A minibinder at the edge of a fibronectin type III sheet

The starting design was an 89-residue minibinder lying along a beta strand of its target, a fibronectin type III domain-containing protein from Hymenobacter terricola. All structures and binding changes here came from a model's assessment of each variant's interface, not from measurement.

Target sequence: TSAALSWLAPAAGGSTFSVIYGLAGFVPPAGGTVVTGIGTNSTTLTGLTPDTAYGFYVQQVCAGANGNSTLAGPFPFRTLLTAPLNDEPCGATPLGSALLTGSNAGATTSVQAGITTPACSPAAFPKDVWFAFTPTGPSTTFTVTGGPAGMLRVFTSPDCSAGPFAQVFCASSGGNNTAISGPVAVNGLAAGQRYYVAVSGYGSSDATGAFTIAGTSLVATSGRA

Starting design: GFDPDDAVRSLNFSDDDDDYSVYLFADGSIYLVEDEDGDLSVYELDDDVTPDNPETFEFEDPDDGDPVEITIWYNKDTGTLIVVLVSND

Predicted complex (target, then binder):
Amino acid sequence: TSAALSWLAPAAGGSTFSVIYGLAGFVPPAGGTVVTGIGTNSTTLTGLTPDTAYGFYVQQVCAGANGNSTLAGPFPFRTLLTAPLNDEPCGATPLGSALLTGSNAGATTSVQAGITTPACSPAAFPKDVWFAFTPTGPSTTFTVTGGPAGMLRVFTSPDCSAGPFAQVFCASSGGNNTAISGPVAVNGLAAGQRYYVAVSGYGSSDATGAFTIAGTSLVATSGRA
Amino acid sequence: GFDPDDAVRSLNFSDDDDDYSVYLFADGSIYLVEDEDGDLSVYELDDDVTPDNPETFEFEDPDDGDPVEITIWYNKDTGTLIVVLVSND
Repeated sequence: TSAALSWLAPAAGGSTFSVIYGLAGFVPPAGGTVVTGIGTNSTTLTGLTPDTAYGFYVQQVCAGANGNSTLAGPFPFRTLLTAPLNDEPCGATPLGSALLTGSNAGATTSVQAGITTPACSPAAFPKDVWFAFTPTGPSTTFTVTGGPAGMLRVFTSPDCSAGPFAQVFCASSGGNNTAISGPVAVNGLAAGQRYYVAVSGYGSSDATGAFTIAGTSLVATSGRA
Repeated sequence: GFDPDDAVRSLNFSDDDDDYSVYLFADGSIYLVEDEDGDLSVYELDDDVTPDNPETFEFEDPDDGDPVEITIWYNKDTGTLIVVLVSND
């Protein structure tokens, strides 16, 4: 996770800049990391922790006997959540018979062709994460736990990126921040064919976070064709 | 109207396929311009943008939906303009 910092100082040439950054509330020089020798009006901070409050200060460093400026700051910012690896169908987690722990924290709405609004929920912008499996027979049963697992959809697609996806099943809890209750039976499957599963909250504004998923009568497969 | 050639200071930065510019004018007005392949979106910052009251803009990358947040501070007493762009690159 990164933050690109840019600044304009009063018109005066011949200087470099130093940046001091750290967790929000730190007071330089304690608790900060210093980046020196910046010859431009920008720098990129990398290796930052997601969803974390930071602050930074900027100091102009003058050449020769001229003193450095005072620190300008603090300038607070917060890093974004990192999207899950299975945020999109091409990154789908292979789903076998073992219980999986997943999370939709940081998930974005998937927009590949054919991924339309859910058939069984009012969510316009579901924060979905993806799994892929191959059924061993005509039916697979899923069980989920955790409030973020309020909707489960099953799709076919010839291509994980270009689609077009076709939604063949939709189940939901019927209420915000509520997991689907009990086993979900998905019938009419073609054994040996790859299917994708999207898990999200019932509503677009549902809290995201950890959930579990397990399926029967299936084997794990990659989301990539 | 808005004419970037009349700006007294400018700052350009980018994130992936999107280019951004911040323009400062002699009258103290500040504009953020988002350039998506020649399709410009122009935003005038509030007159109250100060070190204690920054202005934040939120965008989504149209290709993958990844969020981008841009925060701008301006201190008219020192002439210091600060921009932070936070993304998940």

The binder's seventh strand extended the target's sheet, with L81, V83 and L85 making backbone hydrogen bonds to target L8, S6 and A4. The alternating side chains, I82, V84 and V86, faced a hydrophobic patch around target F56, F75 and F77, and binder W73 covered target F75 and P76. Binder R9 and L11 lay against target L8, while binder P67, E69, V86 and N88 surrounded target L80. Each trial was made from, and compared with, the best design so far, called the reference.

Trial 1, L11Y/W73V/N88Y, made predicted binding far weaker. Binder L11 had rested on target S6, W7 and L8, W73 on target F75 and P76, and N88 on target L80. Shrinking the tryptophan may have uncovered hydrophobic surface, but the variant could not be placed reliably, so its contacts were unknown.

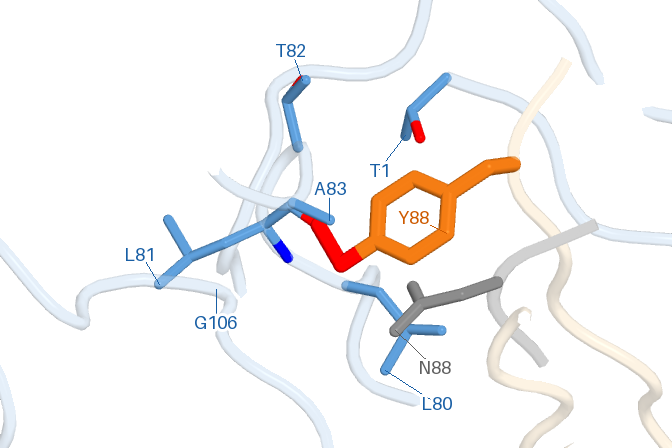
N88Y near target L80, L81 and G106, with the old side chain gray, the new one orange and target residues blue. These views use one predicted model apiece and draw its polar contacts as dashes; a bond that most other predictions lack is treated as absent in the text.

Trial 2, P67E/E69V/S87P, strengthened predicted binding and became the reference. Binder V69 kept the contact with target L80, plausibly a better match for leucine than glutamate had been, while E67 and P87 only grazed the target. Binder V86 lost its contact with target L80, and N88 its hydrogen bond to target L81, so the contacts did not clearly explain the gain.

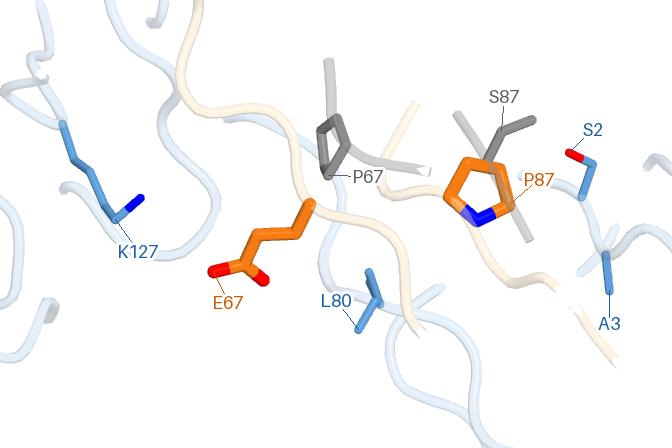
S87P and P67E with target S2, A3, L80 and K127.

With L11R/E60D/L81I/V83Y in trial 3, predicted binding was much weaker. No dependable pose emerged. The mutations put a charge where binder L11 had met target W7 and L8, shortened the acid that had paired with target K127, and altered two strand-pairing residues. Any of these could have contributed.

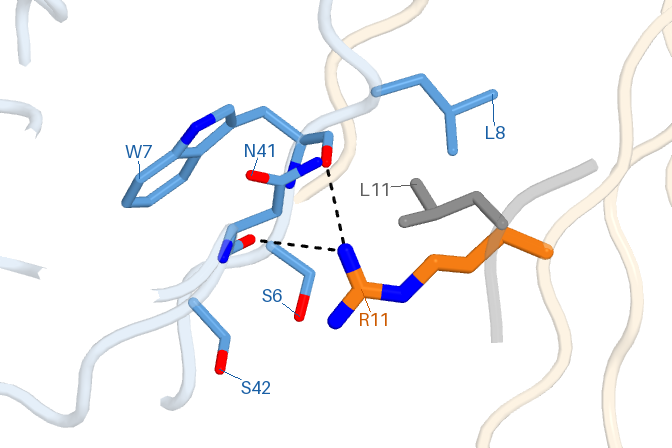
L11R with target S6, W7 and L8.

Trial 4 introduced L11Q/L81M/L85V, and predicted binding fell sharply. Binder L11 and L81 had both leaned on target L8, and L85 had paired with target A4. Polar glutamine and flexible methionine may have fitted that surface less well, although the complex was too uncertain to tell.

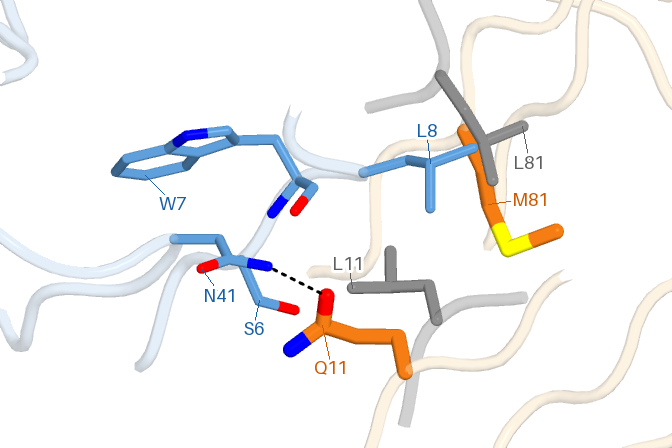
L11Q and L81M beside target S6, W7, L8 and N41.

In trial 5, R9E/L11T/T80Q/I82L gave far weaker predicted binding. The charge was reversed at binder R9, which had hydrogen-bonded to the backbone of target A9, and the side chain on target F56 and F75 changed shape at I82. Without a trustworthy pose, the cause stayed open.

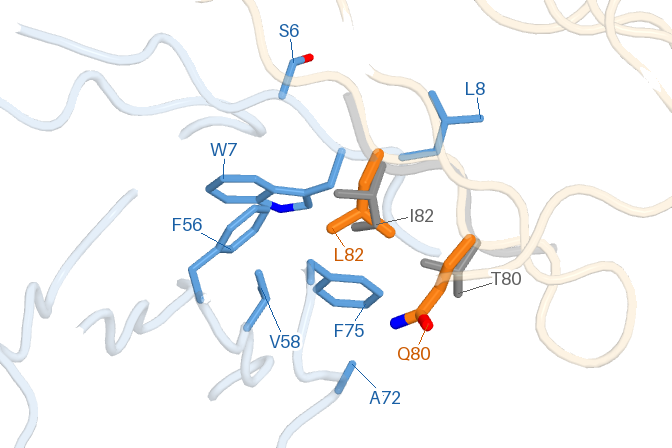
I82L and T80Q among target L8, F56 and F75.

Trial 6, L11I/D64H/V86S, also weakened predicted binding greatly. Serine offered less nonpolar surface where binder V86 had met target F77 and T79, and isoleucine moved the branch point at position 11. The new contacts could not be established. Every variant without a reliable pose had replaced binder L11, though never alone.

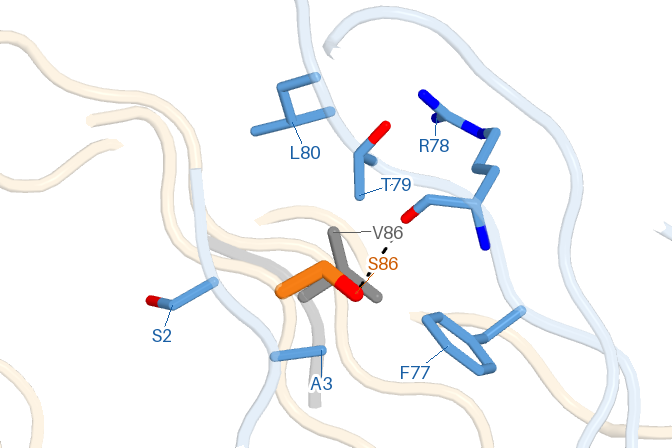
V86S near target F77, T79 and L80.

Trial 7 made V84A/L85K/V86L, and predicted binding was far weaker. Binder K85 kept the backbone pairing, and L86 still reached target F77. However, A84 only brushed target L5 and F56 and no longer reached F77, all of which valine had covered. Strand pairing apparently was not enough without well-fitted side chains.

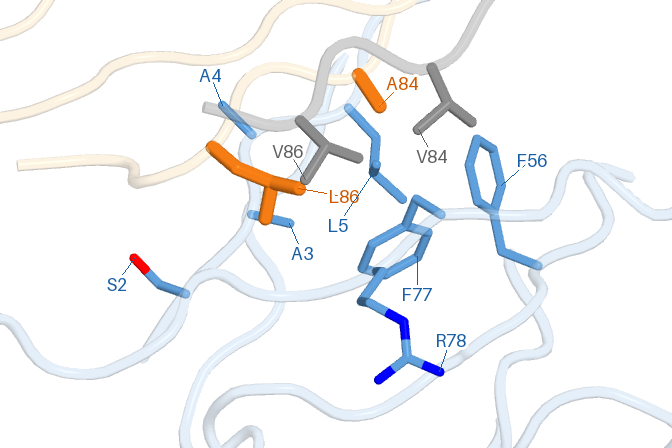
V86L and V84A with target A3, L5, F56 and F77.

Trial 8, D16K/E60I/D66K, gave stronger predicted binding and was carried forward. None of the new side chains held a consistent target contact, and the salt bridge from binder E60 to target K127 disappeared. Binder E67 and V86 now settled against target L80, so the benefit may have come indirectly, through a shifted pose or the binder's reduced negative charge.

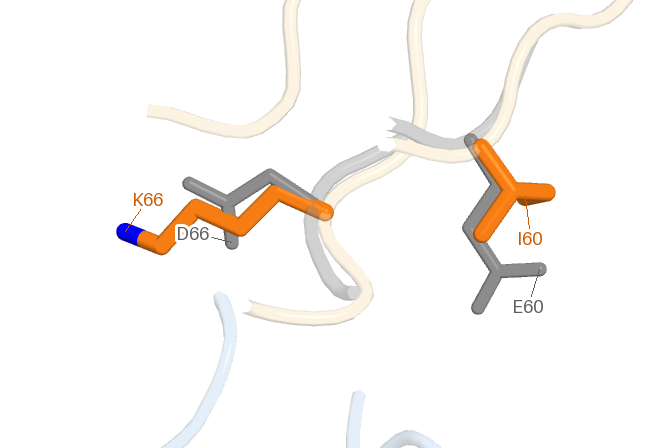
E60I and D66K, with the old binder laid onto the new pose.

After P62F/L85I/V86Q in trial 9, predicted binding was much weaker. Binder F62 gained target F125, but Q86 gave up target F77 and T79 while hydrogen-bonding to the backbone of target R78. Binder R9 also lost its bond to target A9. The new contacts perhaps failed to repay the lost hydrophobic packing.

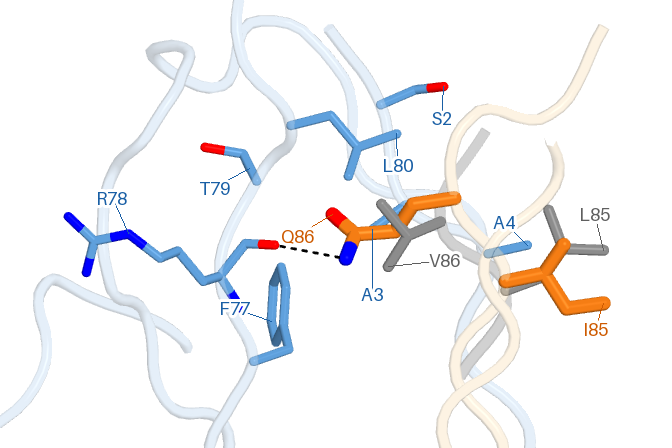
V86Q and L85I beside target A4, F77 and R78.

Trial 10, D15H/G28D/E55Q/N88R, improved predicted binding and became the reference. Binder N88 had rested only on target L80. Arginine kept that contact, reached target G106 and T108, and hydrogen-bonded to the backbones of target L81 and G106. Its length and donor groups suit such loop carbonyls. It was the likeliest contributor, since the other mutated residues made no lasting target contact, but it was not tested alone.

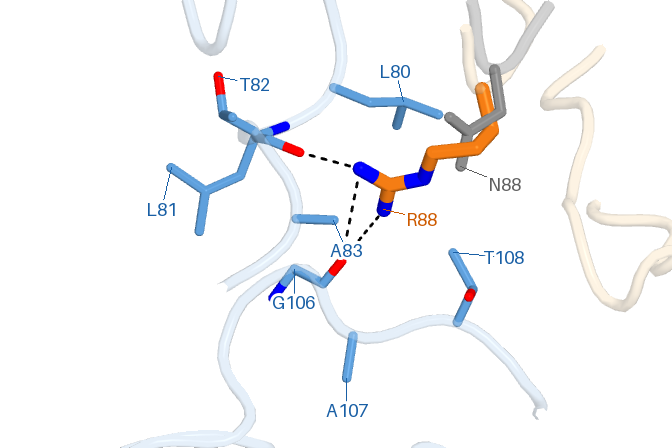
N88R with target L80, L81, G106 and T108.

Trial 11, E67K/L85Q/V86Q/P87V, left predicted binding far weaker. Binder K67 formed a salt bridge with target E88, yet Q86 again abandoned target F77. Binder V84 also lost target F56, and two other reference contacts vanished: binder I60 against target F125, and the backbone bond from binder G65 to target T109. These losses seemingly outweighed the added polar contacts.

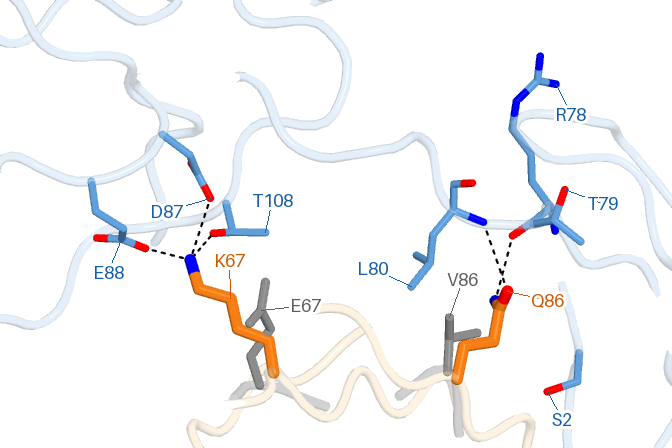
V86Q and E67K near target R78, E88 and T108, with the old binder laid onto the new pose.

In trial 12, D17S/L24T/T78D caused a large drop in predicted binding. Of these binder residues, only T78 had even grazed the target, at P10, so direct contacts explained little. Binder V86 lost target F77, possibly because L24T, in the second strand, disturbed the binder's own fold.

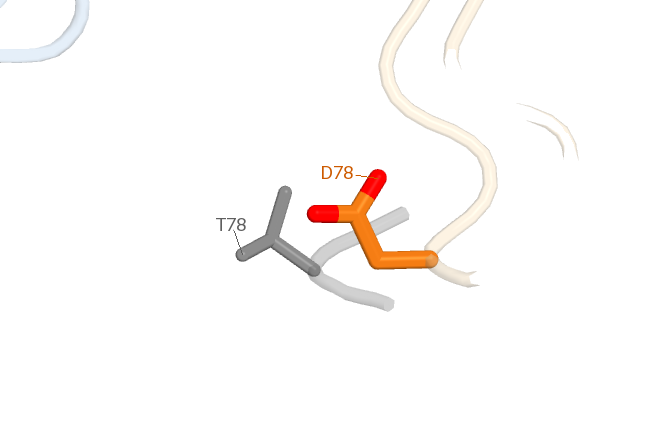
The binder's T78D mutation.

Trial 13 brought L11Y/V86M/D89Y and much weaker predicted binding. Binder Y11 kept target S6 and L8 but lost W7, the longer M86 moved off target F77, and Y89 gave up aspartate's hydrogen bonds to target T1. Each larger side chain thus forfeited a contact, and their effects could not be separated.

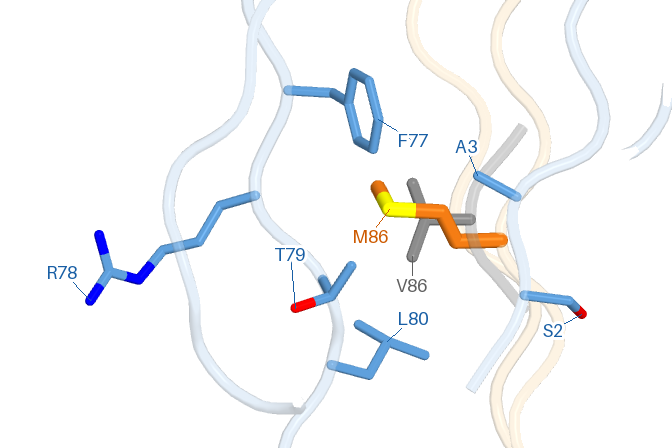
V86M among target A3, F77, R78 and L80.

With S41D/T78D/R88Q in trial 14, predicted binding was about unchanged, and the reference stayed. Binder Q88 retained target L80 and the hydrogen bond to target G106, suggesting that another long donor could serve there. T78D was tolerated here, making it a less likely cause of the drop in trial 12.

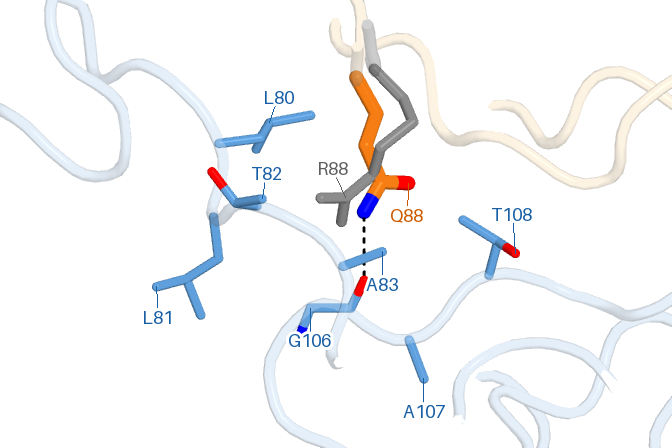
R88Q beside target L80, G106 and T108.

Trial 15, I60D/E67P/R88N, weakened predicted binding. The shorter binder N88 bonded to target L81 but no longer reached target G106. Binder D60 only skimmed target F125, and G65 lost its bond to target T109. A looser hold on these target loops was a plausible reason.

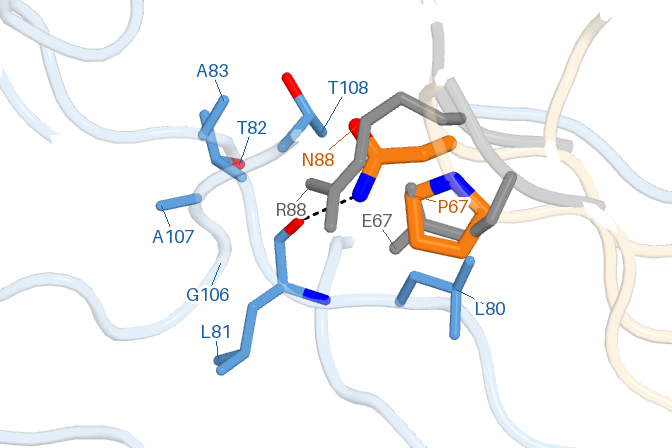
R88N and E67P with target L80, L81, G106 and T108.

In trial 16, T50D/I60D/V84A made predicted binding weaker. Binder A84 kept target F56 but lost L5 and F77, echoing trial 7. Binder D60 left target F125, and the bond from binder G65 to target T109 again disappeared. Reduced hydrophobic contact at either position could have been responsible.

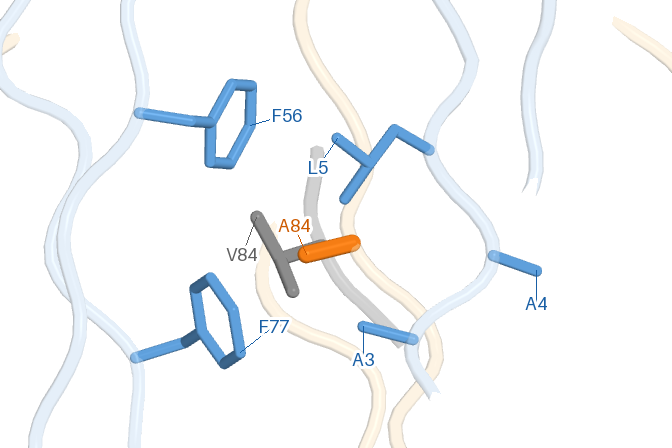
V84A facing target L5, F56 and F77.

Trial 17, G65D/L85V/D89K, produced far weaker predicted binding. Binder V85 preserved the strand pairing, but D65 lost the backbone bond to target T109, perhaps because that geometry favored glycine's flexibility. Binder K89 also lost the hydrogen bonds that aspartate had made to target T1.

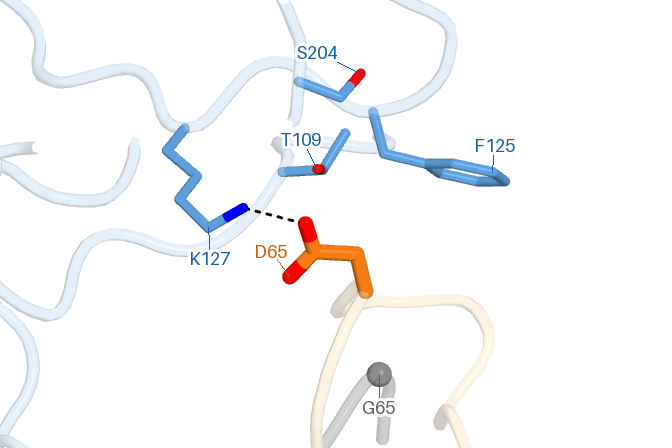
G65D near target T109, F125 and K127, with the old binder laid onto the new pose.

The best design was that of trial 10, which carried P67E/E69V/S87P, D16K/E60I/D66K and D15H/G28D/E55Q/N88R. Its predicted binding was far stronger than the starting design's, and its interface was modelled with confidence.

Final design: GFDPDDAVRSLNFSHKDDDYSVYLFADDSIYLVEDEDGDLSVYELDDDVTPDNPQTFEFIDPDDGKEVVITIWYNKDTGTLIVVLVPRD

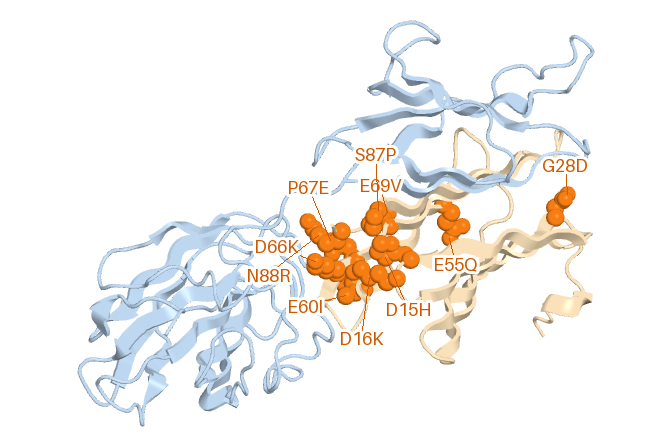
The final complex, with the target pale blue, the binder pale orange and side chains that differ from the start as orange spheres.

The predictions favored a binder that paired its backbone at 81, 83 and 85 with the target's edge strand and set I82, V84, V86 and W73 against the patch formed by target F56, F75 and F77. The favored designs all kept binder R9 and L11 beside target L8. Around the target's loops, the preferred binder residues were a long hydrogen-bond donor at 88, either arginine or glutamine, glycine at 65 and hydrophobic isoleucine at 60, with aspartate at 89 next to target T1. Because mutations came in groups, these preferences remained inferences. On that footing, the predictions argued against replacing binder L11, shrinking V84, making V86 polar or larger, or trading packing on the target's phenylalanines for extra polar contacts.